# Side-chain swaps in a minibinder against bis(5'-nucleosyl)-tetraphosphatase

A phenylalanine on a loop of the target, asymmetrical bis(5'-nucleosyl)-tetraphosphatase, lay against two helices of a 94-residue minibinder. All structures and outcomes described here were predicted by computation, and none was measured.

Target sequence: MYDEISAGAVLYLIDENSEIMYLILNYNYGHWDFPKGNMELGETEIDTVFREVSEETGIVDLQIINGFRQQISYKYRKKSKLVNKAVIYYLAETKSKKVVLSFEHVNFEWQTFEKALQKLSFENSKRVLRMANEFLLTPESMKRSSVKS

Starting binder: QPRPDEGEGNELEVLPGMTPQQAAERDRALAAKLMALLVEMHKKLSPARFADFVRRQKARFWAEKAKLGPLTRARYLSLLVEKIEEVRAEVAAE

Co-folded model of the target and the binder:
């Protein structure tokens, strides 16, 4: 069904003012998006998330937030070919604000929900961010029932 | 609506006598080495010197890449590691 499958993370931290700050990366292709990359042979989705986040940002202290997994799909052109791609996004917390960018990226930003939403280049990425932000703002009592499994 | 091209350097190179799994493991090791080198230099250098380190290795990479056609992921990562190691050695001598 899909020619390529990637995994990535809506990565956030809680800053010194108790604000949720989301990481967005400016890719060499000119767009702003979350860290993500193609799944490799023998990897689970979570394996890919840890590997790609570390490879793109140097961040290794991810805490995956249980109960959040979102899939998007889109087509893109690779030379003359049309590629069907799926991306699986997890939600992850880090306590590491320092980013060491890979060669693939020209910049990064830690941004509030509203600013990250405005800056993300694609509508399906914006949709994932809205869902992640809503998930994080859900009361603990509702989250407790989904975590107890 | 198709998105723009997402770039090159993503093709798996499977050499004779190598399984696709082994090729993927080789590429992961290269990518891990690359980030480990960047993290090391980020820790060792002042912010200004780290920015200079990054600029120097990128300039070398693109100068060499300009002489080459499209690269597989393995060759792309290997070239990056090579150029980082060159600049790292120079910085150590300064």
């Amino acid at each position: 069904m899909y020619d390529e499958i990637s995994a990535g993370a809506v990565l956030y931290l809680i800053d010194e003012n108790s604000e949720i700050m989301y990481l967005i990366l400016n890719y060499n292709y000119g767009h702003w998006d979350f860290p993500k990359g193609n799944m490799e042979l023998g990897e689970t989705e979570i394996d890919t998330v840890f590997r790609e986040v570390s490879e793109e940002t140097g961040i290794v202290d991810l805490q995956i937030i249980n109960g959040f997994r979102q899939q998007i799909s889109y087509k893109y052109r690779k030379k003359s070919k049309l590629v069907n791609k799926a991306v699986i996004y997890y939600l992850a917390e880090t306590k590491s604000k320092k980013v060491v960018l890979s060669f693939e990226h020209v910049n990064f930003e830690w941004q509030t929900f509203e600013k990250a939403l405005q800056k993300l280049s694609f509508e399906n990425s914006k949709r994932v961010l809205r869902m992640a932000n809503e998930f994080l703002l859900t009361p603990e009592s509702m989250k407790r029932s989904s975590v107890k499994s | 609506q198709p998105r723009p091209d997402e770039g090159e350097g993503n093709e798996l190179e499977v050499l004779p006598g190598m399984t696709p799994q082994q090729a993927a493991e080789r590429d992961r090791a290269l990518a891990a080495k690359l980030m480990a080198l960047l993290v090391e230099m980020h820790k060792k250098l002042s912010p200004a010197r780290f920015a200079d380190f990054v600029r120097r290795q990128k300039a070398r990479f693109w100068a060499e890449k300009a002489k080459l056609g499209p690269l597989t992921r393995a060759r792309y990562l290997s070239l990056l590691v090579e150029k980082i190691e060159e600049v790292r050695a120079e910085v150590a001598a300064e």

Trial 1. P2A+R3K+L80M altered the binder's N-terminal loop and helix 3. P2 had grazed target residues K75 to R77, and L80 had leaned on that phenylalanine, F103. R3 had paired with target D33, rested against Y74 and F122, and hydrogen-bonded to K75 and N124. Once these swaps were introduced, the predicted interaction weakened, so the start remained the baseline, the best design so far. No reliable pose emerged to show which swap was responsible.

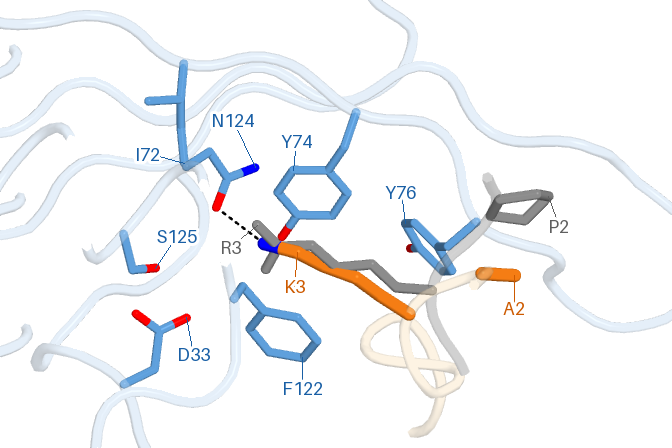
R3K and P2A near target D33, Y74 and F122, with old side chains gray, new ones orange and target residues blue. Each close-up shows one of several predicted models, with close polar atoms joined by dashes; the description keeps to bonds found in a majority of the models.

Trial 2. E6L replaced a loop glutamate that had salt-bridged to target K85, hydrogen-bonded to Y74 and touched Y76, close to the like-charged E4. The variant showed greatly reduced predicted binding and could not be placed with confidence. A hydrophobic side chain may suit this partly charged surface poorly.

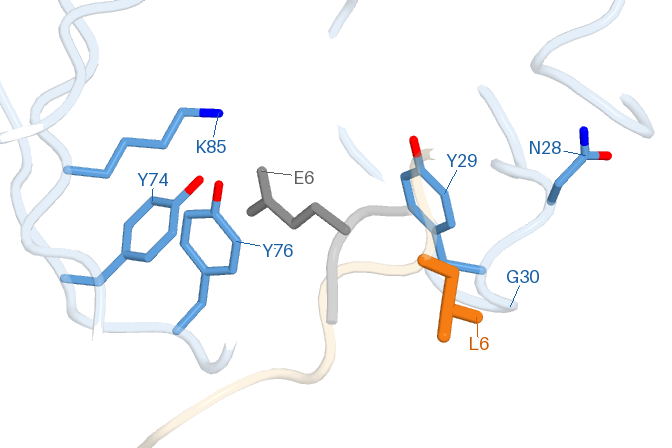
E6L overlaid on the baseline pose, near target Y74, Y76 and K85.

Trial 3. F50M+K58I+F61I changed helix 2, where F50 had brushed target V100 while K58 and F61 lay against F103. The modelled grip loosened sharply, leaving no dependable pose. Shorter, branched isoleucines may have covered F103 less well, though no swap was tested separately.

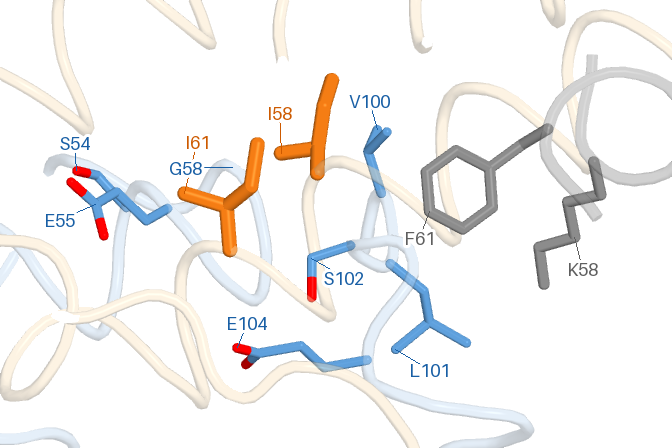
K58I and F61I overlaid on the baseline pose, near target V100, S102 and E104.

Trial 4. F61R+R73Y+Y76Q replaced two aromatic neighbours of target F103, along with a helix 3 arginine that had bridged target E40 and E55 near R51. The prediction was for much weaker binding than the baseline. The new contacts were uncertain, but losing both aromatic packing and charge pairing was a plausible cause.

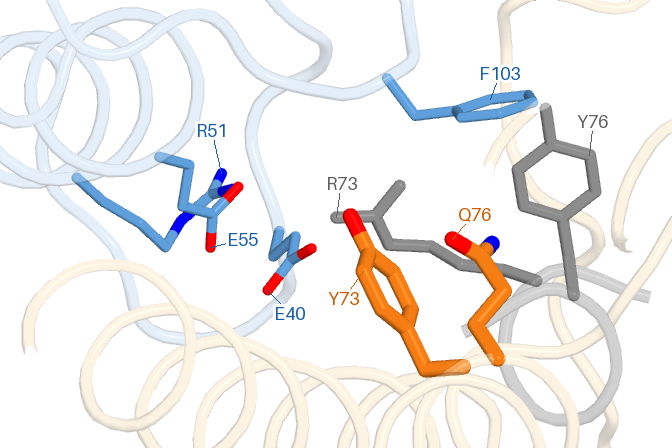
R73Y and Y76Q overlaid on the baseline pose, near target E40, E55 and F103.

Trial 5. F50Y added a hydroxyl to the helix 2 ring that had skimmed target V100. Predicted binding improved greatly, and this variant became the baseline. Y50 still only skimmed V100, but binder L38 and Q57 took over from F61 and W62 against target F103. The benefit may have come from repacking, since the tyrosine's own contact did not explain it.

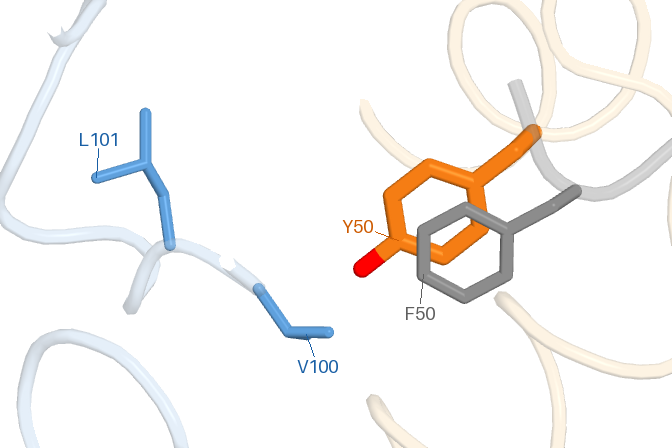
F50Y beside target V100 and L101.

Trial 6. E6V+A24K+R28N changed the loop and helix 1. E6 had engaged target Y74, Y76 and K85, A24 had grazed E40, and R28 had paired with E40 and E43 beside R51. With these swaps in place, the computed interaction weakened severely, and no trustworthy pose remained. Losing charges that complemented two separate patches may have contributed.

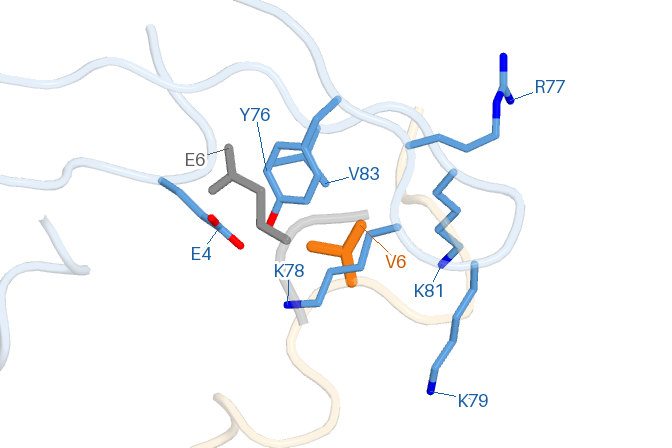
E6V overlaid on the baseline pose, near target E4, Y76 and R77.

Trial 7. R3D+P20A+M35F reversed the charge facing target D33 and altered helix 1, where P20 had brushed target L41 and M35 had rested on G58 and V100. The variant showed far poorer predicted binding and had no clear placement. Repulsion from D33 or crowding by the rigid new ring could have been responsible.

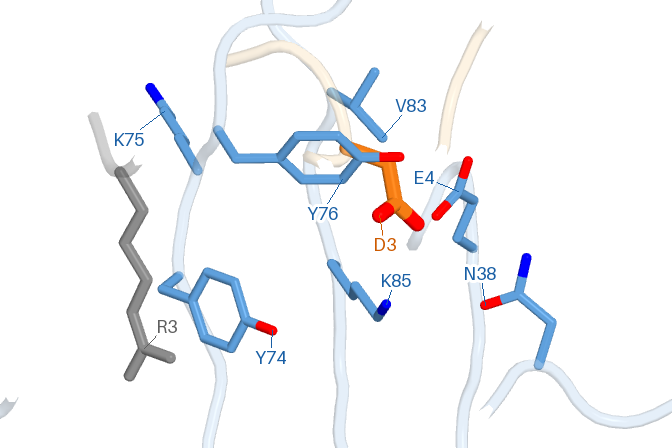
R3D overlaid on the baseline pose, near target Y74, K75 and Y76.

Trial 8. K43D reversed a helix 1 charge that had made no lasting target contact. The modelled grip tightened, and the swap joined the baseline. D43 formed a salt bridge with target K98, while binder Y76 gained a hydrogen bond to target E104. Offering an acid to a nearby lysine was the likely advantage.

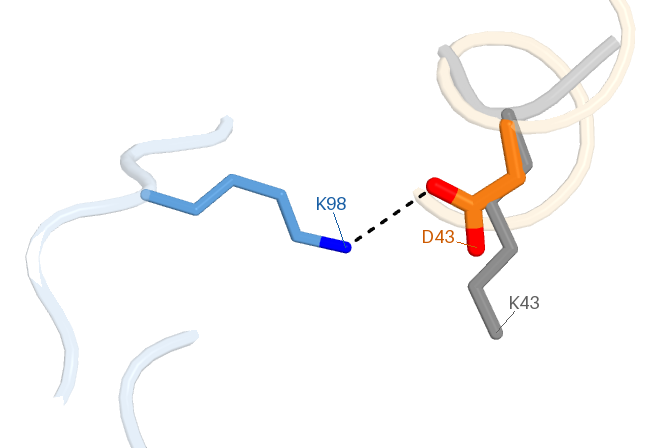
K43D beside target K98.

Trial 9. V54Y enlarged a helix 2 valine that had sat against target F103. Binding was predicted to fall far below the baseline. Yet Y54 touched target L101, S102 and F103 and hydrogen-bonded to the backbone of S102 and H105. These contacts did not explain the loss, although fitting in so large a ring may have caused strain.

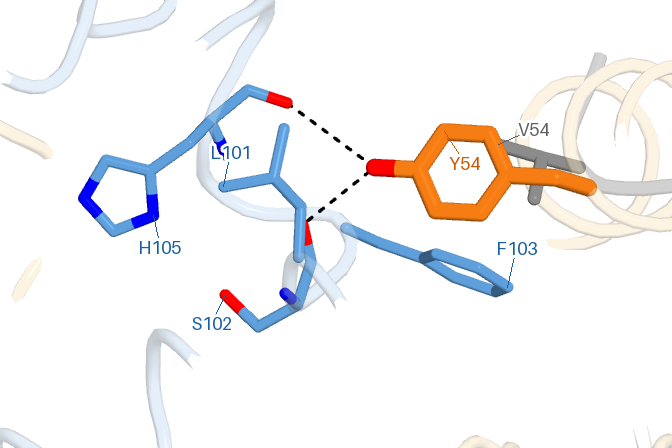
V54Y among target L101, S102, F103 and H105.

Trial 10. Q57Y replaced a helix 2 glutamine that had also lain against target F103. Computed binding remained comparable, and the baseline stood. Y57 only grazed target S102 and F103. Binder F61 and W62 regained F103 as L38 left it, and M35 reached target E56, so gains and losses may have cancelled.

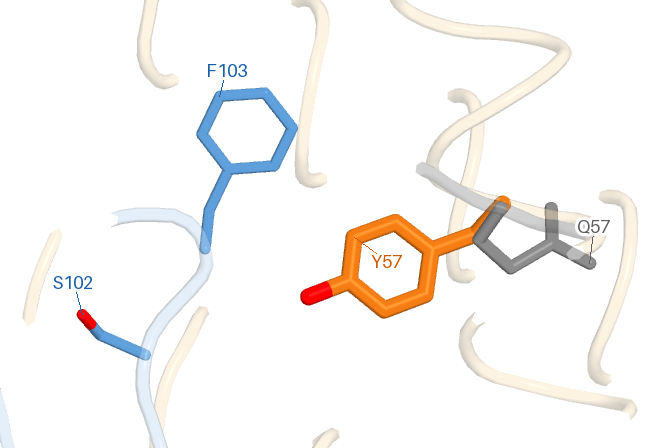
Q57Y beside target S102 and F103.

Trial 11. V39A+Y76S+L80K changed residues in helices 1 and 3 that had touched target V100, E104 and F103, respectively. Once the swaps were made, the predicted interaction weakened greatly. A39 scarcely reached V100 and S76 lost steady contact, while K80 kept F103 and paired with E104. The added salt bridge apparently could not offset the lost packing, or the cost of placing a charge beside the ring.

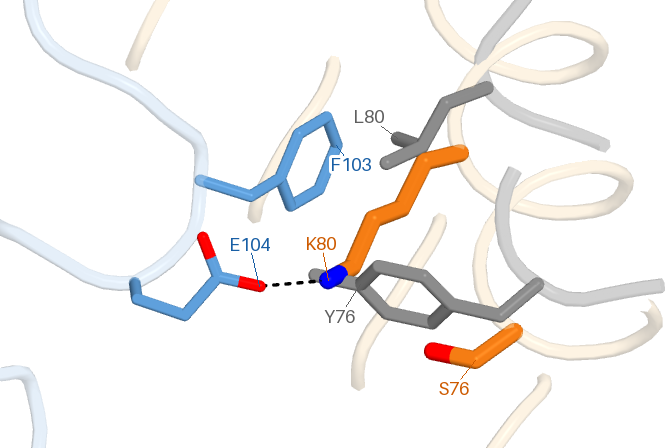
L80K and Y76S near target F103 and E104.

Trial 12. L34E+Q57Y+L80I altered a helix 1 leucine with no stable target contact and two residues adjoining target F103. The variant showed improved predicted binding and became the baseline. E34 hydrogen-bonded to the F103 backbone, Y57 and I80 both met F103, and binder M35 spread onto target E56, T57 and S102. Because Q57Y alone had been neutral, the gain probably involved L34E, L80I or their interplay with it.

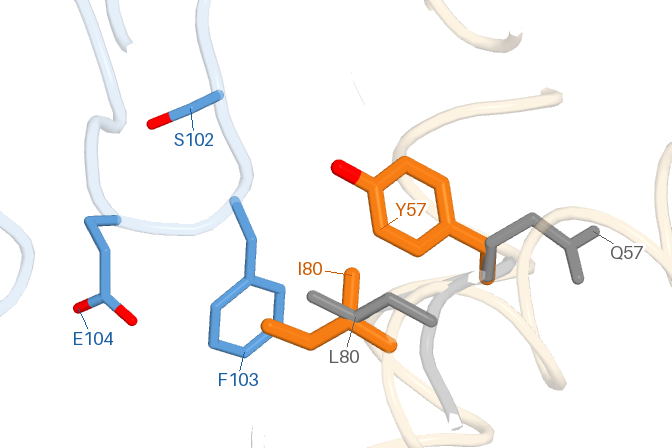
Q57Y and L80I near target S102, F103 and E104.

Trial 13. P2E+R3Q+E6D changed the loop, where P2 had touched target L82, and R3 and E6 had bridged to D33 and K85. The modelled grip neither tightened nor loosened appreciably, and the swaps were not kept. Both bridges vanished, but Q3 preserved the arginine's other contacts, E2 met target K75, and binder Q1 and D5 hydrogen-bonded to K75 and Y74, respectively. A polar loop seemed able to compensate by rearranging.

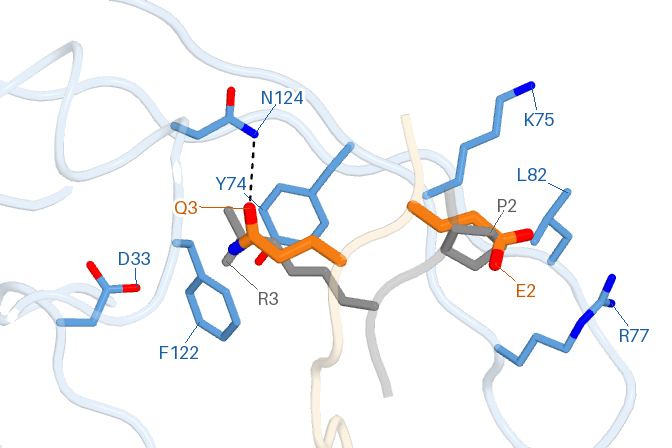
R3Q and P2E near target D33, Y74, K75 and L82.

Trial 14. E6M+A31Y+R73D replaced the loop's partner for target K85, a helix 1 alanine against E55, and the arginine bridging E40 and E55. Predicted binding dropped far below the baseline, with no credible pose. An aspartate facing two glutamates suggested repulsion, though the bulky tyrosine or the hydrophobic loop residue could also have mattered.

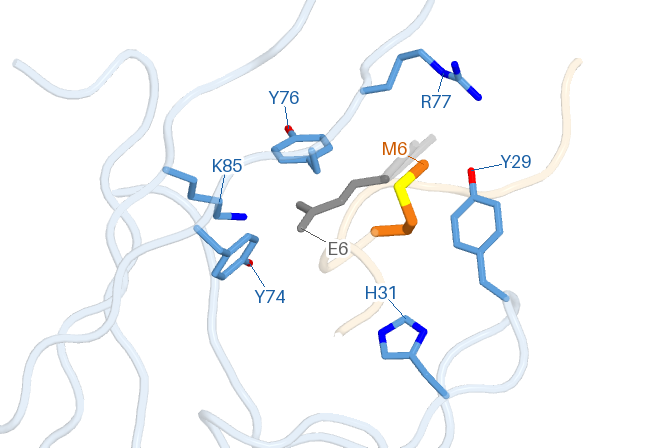
E6M near target Y74, Y76 and K85.

Trial 15. H42A trimmed a helix 1 histidine that had rested on target K98 and V100. Predicted binding remained comparable, and the baseline was retained. A42 hardly reached either residue, and binder L38 lost contact with target S102, suggesting that this packing contributed little.

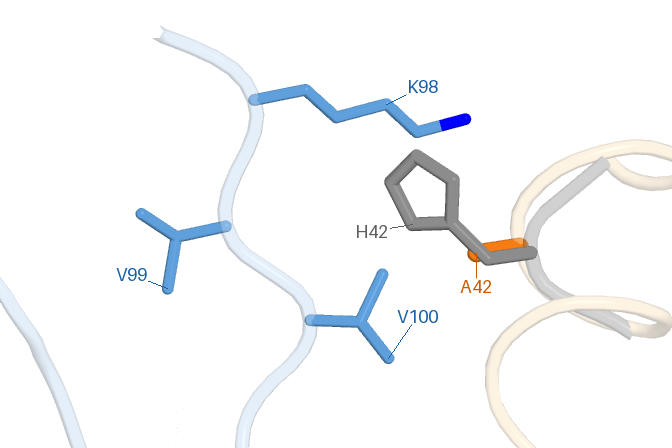
H42A near target K98, V99 and V100.

The best design overall came from trial 12. It carried L34E+K43D+F50Y+Q57Y+L80I and was predicted to bind far better than the start.

Final binder: QPRPDEGEGNELEVLPGMTPQQAAERDRALAAKEMALLVEMHDKLSPARYADFVRRYKARFWAEKAKLGPLTRARYLSLIVEKIEEVRAEVAAE

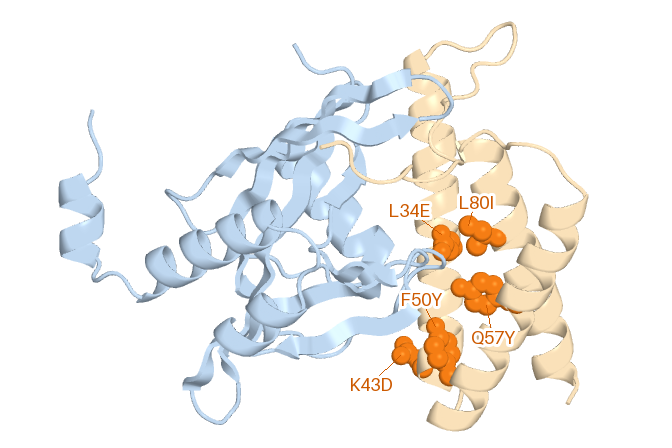
The final complex, with the target pale blue, the binder pale orange and side chains that differ from the start as orange spheres.

The predictions favored a binder that surrounded target F103 with aromatic and aliphatic groups, supplied by Y57, K58, F61, W62, Y76 and I80, while E34 and K58 hydrogen-bonded to that loop's backbone. Binder M35 and V39 covered target V100, and arginines at 28 and 73 met the acidic patch of target E40 and E55, although these positions were only tested in combinations. The clearest single preferences were tyrosine at binder position 50 and aspartate at 43, opposite target K98.

The predictions also favored a polar binder loop along target Y74 to Y76, with arginine or glutamine at 3 and an acid at 6. They disfavored a hydrophobic residue at 6 and tyrosine at 54 and, less certainly, acids at 3 or 73 and the removal of aromatic rings around target F103.